Scientist: The target is a cupin domain-containing protein from Phenylobacterium sp.: MPAELTGDIDPTTAWPDNRFAPTANGTSCFVIEVPPDAPYTPPFMHSTETLDYLVVLRGEIYCVLEDGEVLLKTGDICVQRGARHAWSNRTSAPCLLFAVMIDGVSG

The starting nanobody, numbered sequentially along its chain, is: QVQLVESGGGLVQAGASLRLSCAASGSISNSDGSKLGWYRQAPGKQRELVAAIKTRDDSTNYADSVKGRFTISRDRAKNMVYLQMNSLKPEDTAVYYCNFVKPNPFYSEDSWGQGTQVTVSS

Computed backbone of the complex, before any changes:
């Protein structure tokens, strides 16, 4: 199986309908309400070619990584540097996030 | 946005076959992580995945309990997804739901059909 080091034709971050992604060389800045996890759909592991700054404004949320997970509570800051991750809201209430996504260049 | 309508359910005897169909209307992207699938829910039980198909490359995933008996397939031109169910058992009795999942970086957006009843008598 997994030949994962190829510069592969399947760019997992290519979401044509991704309203959150910044334009090339740009930034996006927004507030998003993350609902509780859908009861039958596991959190979606993904990556983006962006530098992301996130702050939990209300509630709490897990950032799920390939080698563990971190609970973020109201007031916590998360910096994502293109790693594979998923968001999981395991509560019964929405989590409110402030986010800045900055278009990145792979080095 | 995506609307899903299931058909093909019914009452059959153990060992029989059924084919479920799901008509999807609306815009379905074939270039992201979207999935179409079938879930089922028996009385008093939680809804569980039966089979899923990725819209990008038609790769499939099956629950262990149905592997080798059920096949999911898709007609991209008609926006149809199918579940061929062979060698049916009484344990397959459930309401079967068609599902569409569109992921975004923070959560997944789900669409569900109203369900179709499959009853397998012994």
């Amino acid at each position: 199986m997994p030949a994962e080091l190829t510069g592969d034709i399947d760019p997992t971050t290519a979401w044509p309908d991704n309203r959150f992604a910044p334009t090339a060389n740009g930034t996006s800045c927004f507030v998003i309400e993350v609902p509780p996890d859908a009861p039958y759909t596991p959190p979606f592991m993904h990556s983006t070619e962006t530098l992301d700054y996130l702050v939990v404004l209300r509630g709490e949320i897990y950032c799920v990584l390939e080698d563990g997970e971190v609970l973020l509570k109201t007031g916590d800051i998360c910096v994502q540097r293109g790693a594979r991750h998923a968001w999981s809201n395991r509560t019964s209430a929405p989590c409110l996030l402030f986010a800045v996504m900055i278009d990145g260049v792979s080095g | 946005q995506v609307q899903l309508v299931e058909s093909g359910g019914g009452l059959v005897q153990a060992g029989a076959s059924l084919r479920l169909s799901c008509a999807a209307s609306g815009s379905i992207s074939n270039s992201d992580g979207s999935k179409l699938g079938w879930y089922r829910q028996a009385p008093g039980k939680q809804r569980e995945l039966v089979a899923a198909i990725k819209t990008r490359d038609d790769s499939t995933n099956y629950a262990d309990s149905v592997k080798g008996r059920f096949t999911i397939s898709r007609d991209r031109a008609k926006n149809m997804v199918y579940l061929q169910m062979n060698s049916l058992k009484p344990e397959d009795t459930a309401v079967y739901y068609c599902n569409f999942v569109k992921p975004n970086p923070f959560y997944s957006e789900d669409s569900w059909g109203q369900g179709t009843q499959v009853t397998v008598s012994s």

All the structures and binding effects here come from computation rather than measurement.

Would you expect P105F, in the binder's CDR3 loop, to loosen its hold on the target?

Colleague: Yes, the predicted hold loosens. Pro105 rests against the target's Trp15, Asn18, Phe20 and His46, with a backbone hydrogen bond to His46. With phenylalanine there is no reliable placement of the binder, so the cause is uncertain.

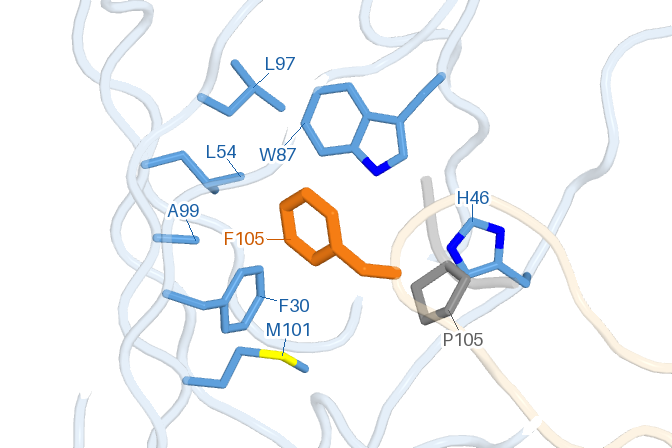
P105F near the target's Phe30, His46 and Met101, with the old side chain gray, the new one orange and target residues blue. In every panel, a dashed line is a polar contact in that particular model; only those that persist from model to model count as bonds in the text.

Scientist: Should P105D be avoided?

Colleague: No, it greatly boosts predicted binding and becomes the running best. Asp105 keeps the backbone bond to the target's His46 and the contact with Phe20 but gives up Trp15 and Asn18, while the binder's Val101 picks up target Thr41. Those contacts hardly explain so large a gain; perhaps a small polar residue lets the loop settle better.

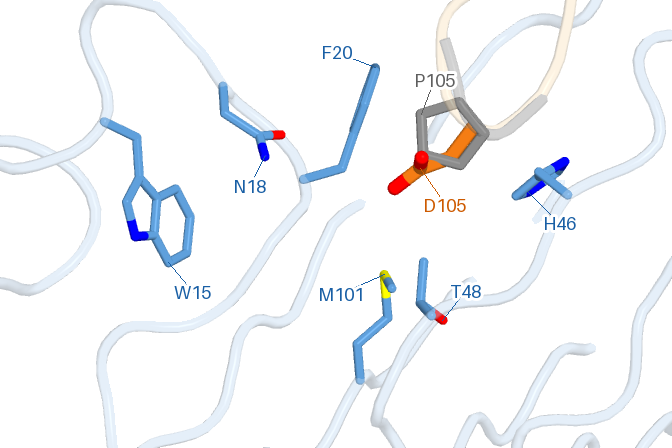
P105D with the target's Trp15, Asn18, Phe20 and His46.

Scientist: If the binder carried D105S and F106M, would its predicted binding get stronger?

Colleague: No, it would weaken sharply, and the complex becomes uncertain. Phe106, also in CDR3, normally fills a hydrophobic pocket formed by the target's Phe20, Phe30, Ile32, Leu54, Trp87 and Leu97. Flexible methionine may fill it poorly, but Asp105 changes too, so neither replacement can take the blame alone.

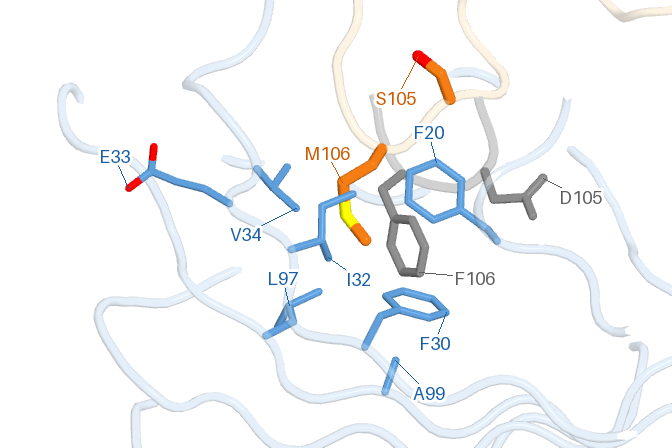
D105S and F106M laid onto the earlier design's pose, near the target's Phe20, Phe30 and Ile32.

Scientist: Would you expect D105P with D110E to loosen the hold?

Colleague: Yes, it loosens in the prediction. Proline regains its old contacts, and Glu110 in CDR3 forms hydrogen bonds to the target's Tyr40 and Thr41. But the binder shifts, bringing its Asp32 near the target's similarly charged Asp17. Given the earlier result at 105, proline is the likelier culprit.

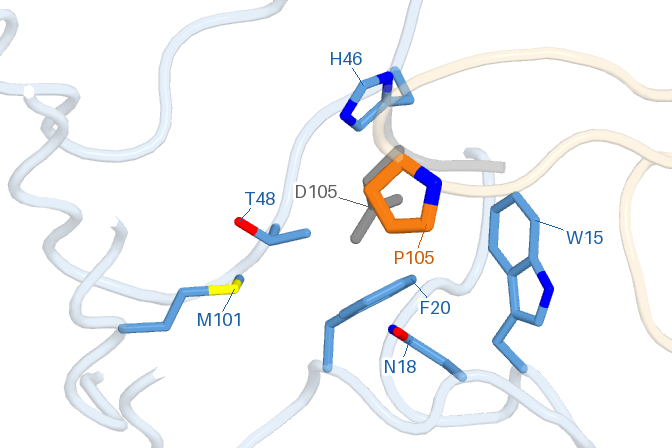
D105P with the target's Trp15, Asn18, Phe20 and His46.

Scientist: Should F106L be avoided?

Colleague: Yes, predicted binding drops steeply, and no dependable binding position emerges. This mutant isolates the residue in the target's pocket. Leucine is hydrophobic too, so I infer that the pocket needs the size and flat shape of an aromatic ring.

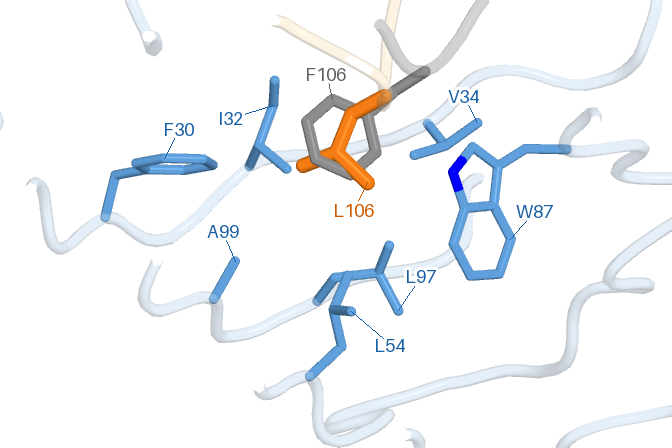
F106L among the target's Phe30, Ile32, Leu54, Trp87 and Leu97.

Scientist: If the binder carried D110E alone, would its predicted binding get stronger?

Colleague: No, it would stay about the same. Asp110 only grazes the target's Ala38 and Thr41. The longer glutamate lies against both and Tyr40, hydrogen bonding to the Tyr40 and Thr41 backbone and the Thr41 side chain. The binder's Ser108 also meets Thr41. These bonds may merely replace bonds to water, and the running best stands.

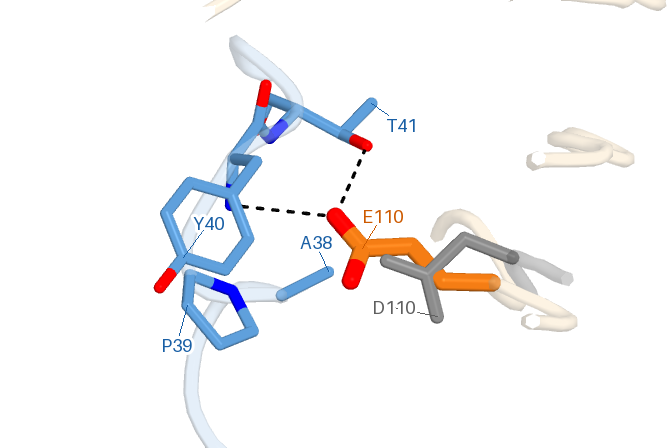
D110E beside the target's Ala38, Pro39, Tyr40 and Thr41.

Scientist: Would you expect P103V, in CDR3, to loosen the hold?

Colleague: No, the predicted hold is essentially unchanged. Valine leans on the target's Phe44 as proline does, suggesting that the proline ring is dispensable. The binder's Asp32 reaches Phe44 and its Asp110 bonds to Thr41, without a net benefit, so the replacement isn't kept.

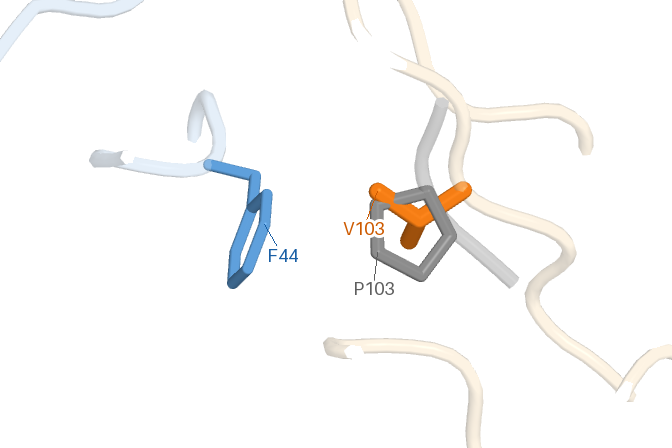
P103V next to the target's Phe44.

Scientist: Should D32E together with D110E be avoided?

Colleague: No, the pair boosts predicted binding, and both join Asp105 in the running best. In CDR1, Asp32 has no lasting target contact, whereas the longer Glu32 reaches the target's Phe44. Glu110 again bonds to Tyr40 and Thr41. Since D110E alone is neutral, Glu32 probably matters, though it may need its partner.

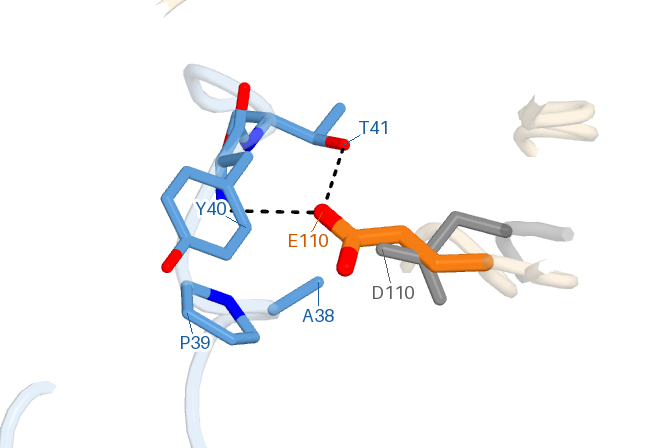
D110E with the target's Ala38, Tyr40 and Thr41.

Scientist: If the binder carried G33D, in CDR1, would its predicted binding get stronger?

Colleague: No, it would weaken instead. Gly33 just brushes the target's Phe44. Aspartate makes fuller contact with that ring, but the binder's Glu32 loses its own. Adding a side chain may disturb a loop shape that depends on glycine.

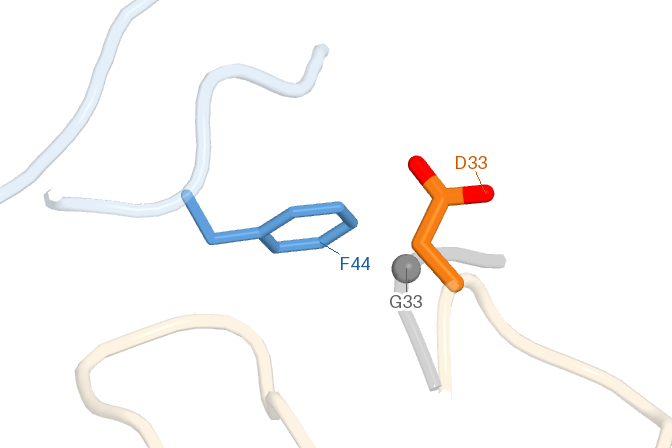
G33D beside the target's Phe44.

Scientist: Would you expect F106M with E110L to loosen the hold?

Colleague: Yes, the predicted hold loosens drastically, leaving no trustworthy arrangement. The binder loses both its ring in the pocket and the carboxylate that bonds to the target's Tyr40 and Thr41. F106L makes me suspect the missing ring, but this mutant can't separate them.

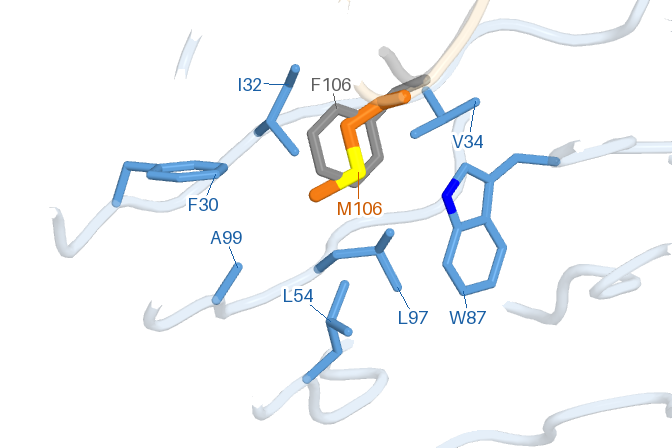
F106M among the target's Phe30, Val34, Leu54 and Trp87.

Scientist: Should S31G, in CDR1, be avoided?

Colleague: Not necessarily; it's predicted to be neutral. Ser31 only skims the target's Asp17, and glycine has no regular partner, while the binder's Asp105 gains contact with target Arg19. The serine side chain seems to contribute little, and the running best stays.

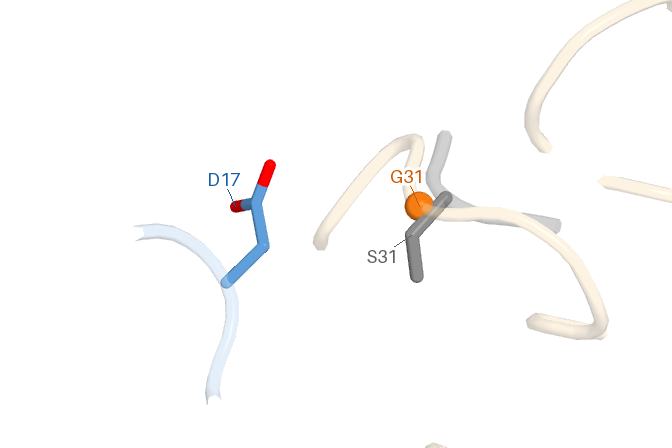
S31G near the target's Asp17.

Scientist: If the binder carried G33V and E110D, would its predicted binding get stronger?

Colleague: No, it would be much weaker. Val33 finds no stable contact, and the shorter Asp110 loses the bonds to the target's Tyr40 and Thr41. The binder shifts, parting its Glu32 from Phe44, its Phe106 from Val34 and its Ser108 from Thr41. Either replacement could contribute.

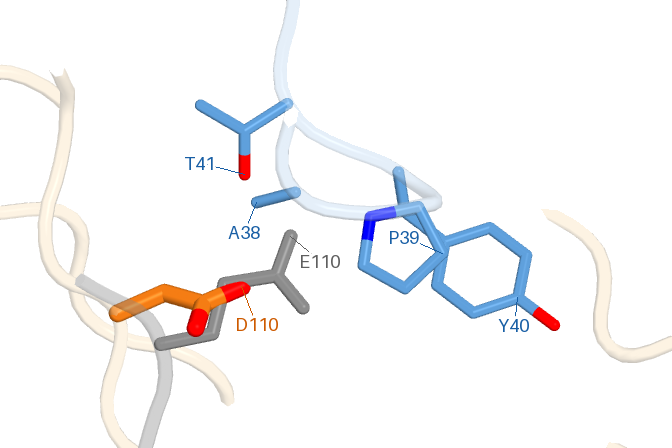
E110D beside the target's Ala38, Tyr40 and Thr41.

Scientist: Would you expect D105Y with E110I to loosen the hold?

Colleague: Yes, the modelled hold loosens. Tyr105 spreads over the target's Phe20, Ala21, Thr48 and Met101 and keeps the His46 backbone bond, but loses aspartate's bond to the Phe20 backbone. Ile110 touches Ala38 and Thr41 without hydrogen bonds, and the binder's Val101 and Ser108 leave Thr41. Even a new salt bridge from binder Glu109 to target Arg19 doesn't rescue the pair.

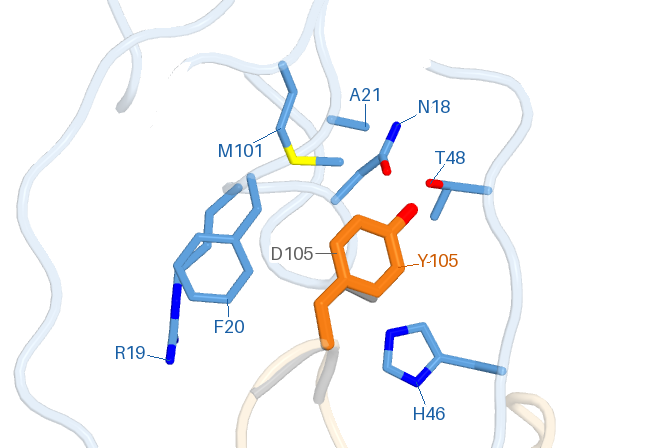
D105Y with the target's Phe20, Ala21, His46, Thr48 and Met101.

Scientist: Should Y107I, in CDR3, be avoided?

Colleague: Yes, predicted binding falls a long way. Tyr107 covers the target's Ile32, Val34 and Pro35, and isoleucine misses Val34. The binder's Asp105 trades Phe20 for His46, while its Glu32 and Ser108 lose their partners. The broad ring probably both covers this hydrophobic patch and steadies the loop.

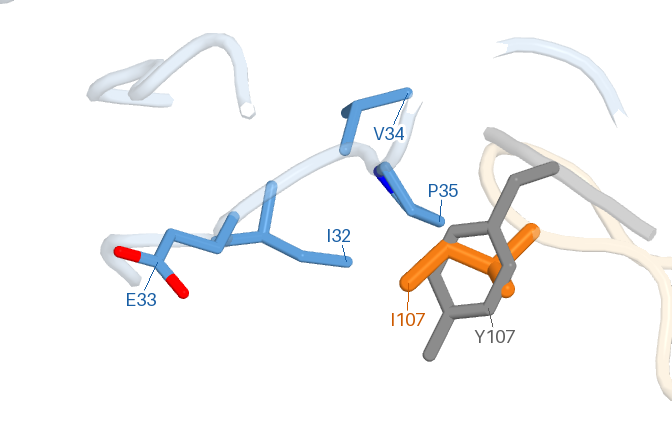
Y107I against the target's Ile32, Val34 and Pro35.

Scientist: If the binder carried P103S, would its predicted binding get stronger?

Colleague: Yes, it would get stronger, and this becomes the running best. Serine makes less contact with the target's Phe44 than proline, and the binder's Asp105 now rests on His46 instead of Phe20. The contacts don't clearly explain the gain. Since valine is neutral here, a small polar side chain may suit the loop better than a hydrophobic one.

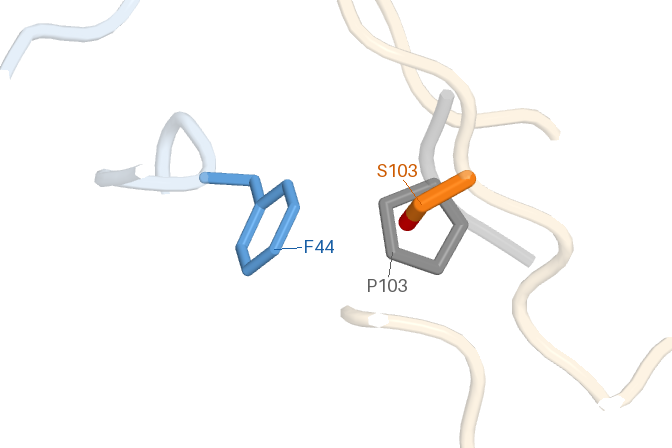
P103S next to the target's Phe44.

Scientist: Would you expect F106M with E110S to loosen the hold?

Colleague: Yes, severely, according to the prediction, and the binder has no convincing placement. Serine is probably too short for glutamate's bonds to the target's Tyr40 and Thr41, and the pocket again lacks its ring. The effects are entangled, but every mutant so far without Phe106 fares badly.

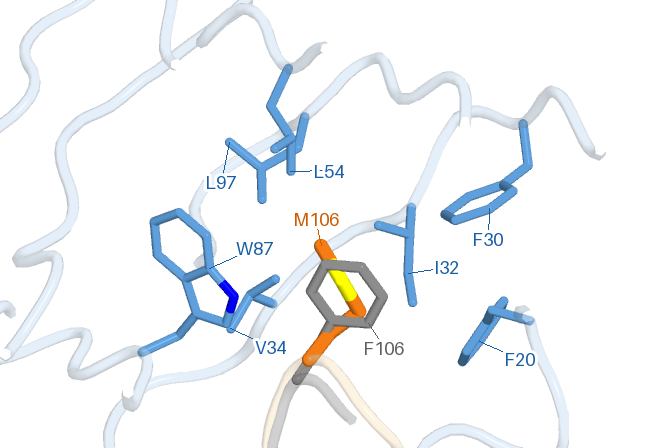
F106M among the target's Phe20, Phe30, Ile32 and Trp87.

Scientist: Should N104V, in CDR3, be avoided?

Colleague: Yes, predicted binding drops heavily. Valine touches the target's Phe20 just as asparagine does, and the only loss is between binder Tyr107 and target Val34. That seems too little to explain it; asparagine may support a backbone turn that branched valine adopts poorly.

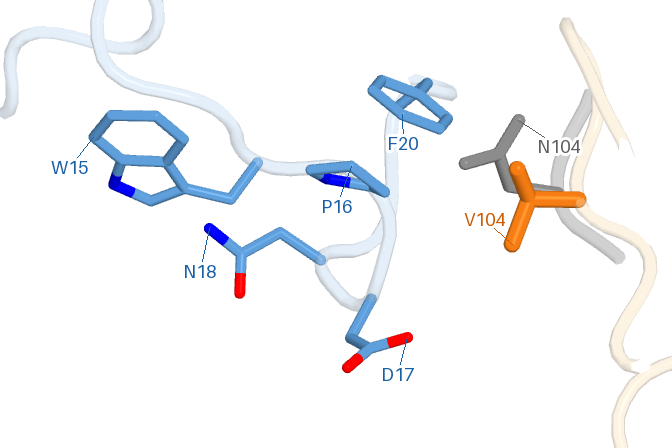
N104V near the target's Asp17, Asn18 and Phe20.

Scientist: If the binder carried G33V alone, would its predicted binding get stronger?

Colleague: No, it would weaken greatly, with no reliable model of the complex. Valine does this with Glu110 still present. As aspartate also hurts here, I infer that the binder needs glycine's small size or backbone freedom beside the target's Phe44.

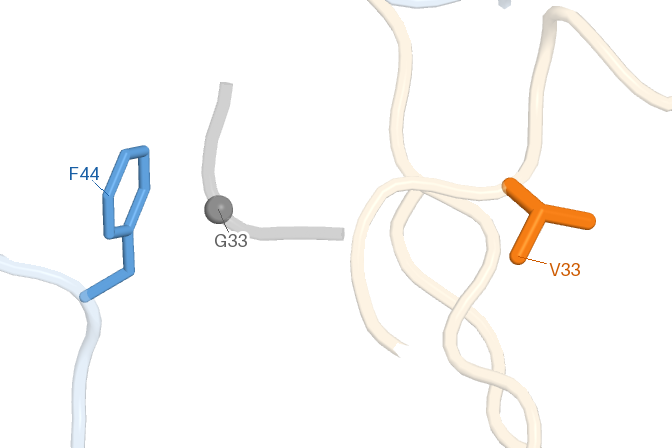
G33V laid onto the earlier design's pose, beside the target's Phe44.

Scientist: Would you expect N30T, in CDR1, to loosen the hold?

Colleague: No, the predicted hold stays about the same. Asn30 has no consistent partner and threonine only grazes the target's Asp17, while the binder's Asp105 stops resting against His46. The position looks peripheral, and the replacement isn't carried forward.

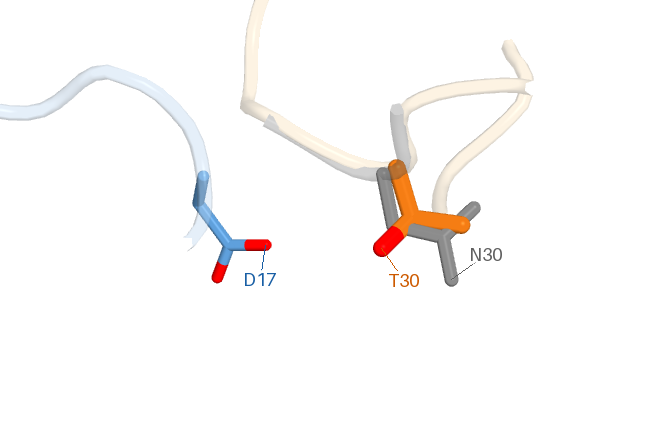
N30T near the target's Asp17.

Scientist: Which design comes out best overall?

Colleague: The one carrying D32E, P103S, P105D and D110E. It has a confidently modelled interface and far better predicted binding than the start. Its sequence is: QVQLVESGGGLVQAGASLRLSCAASGSISNSEGSKLGWYRQAPGKQRELVAAIKTRDDSTNYADSVKGRFTISRDRAKNMVYLQMNSLKPEDTAVYYCNFVKSNDFYSEESWGQGTQVTVSS

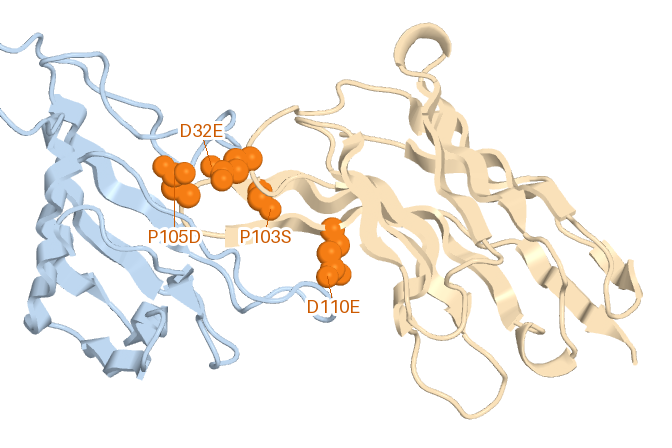
The whole final complex, with the target pale blue, the binder pale orange and side chains that differ from the start as orange spheres.

Scientist: So what does this target want from a binder?

Colleague: The predictions favor two aromatic anchors in CDR3: Phe106 in the target's pocket around Phe30, Leu54 and Trp87, and Tyr107 over its Ile32, Val34 and Pro35. Just before them, they favor small polar residues: Ser103, Asn104 against target Phe20, and Asp105 with its backbone bonded to target His46.

They also favor glutamates at 32 and 110 together, reaching the target's Phe44 and its Tyr40 and Thr41, with glycine kept at 33. The binder's framework residues Tyr39, Arg47 and Trp112 meet target Tyr40, though their importance is untested. Binder positions 30 and 31 appear tolerant.

The predictions argue against aliphatic substitutes for either aromatic anchor, proline or bulky rings at 105, valine at 104, and added side chains at 33.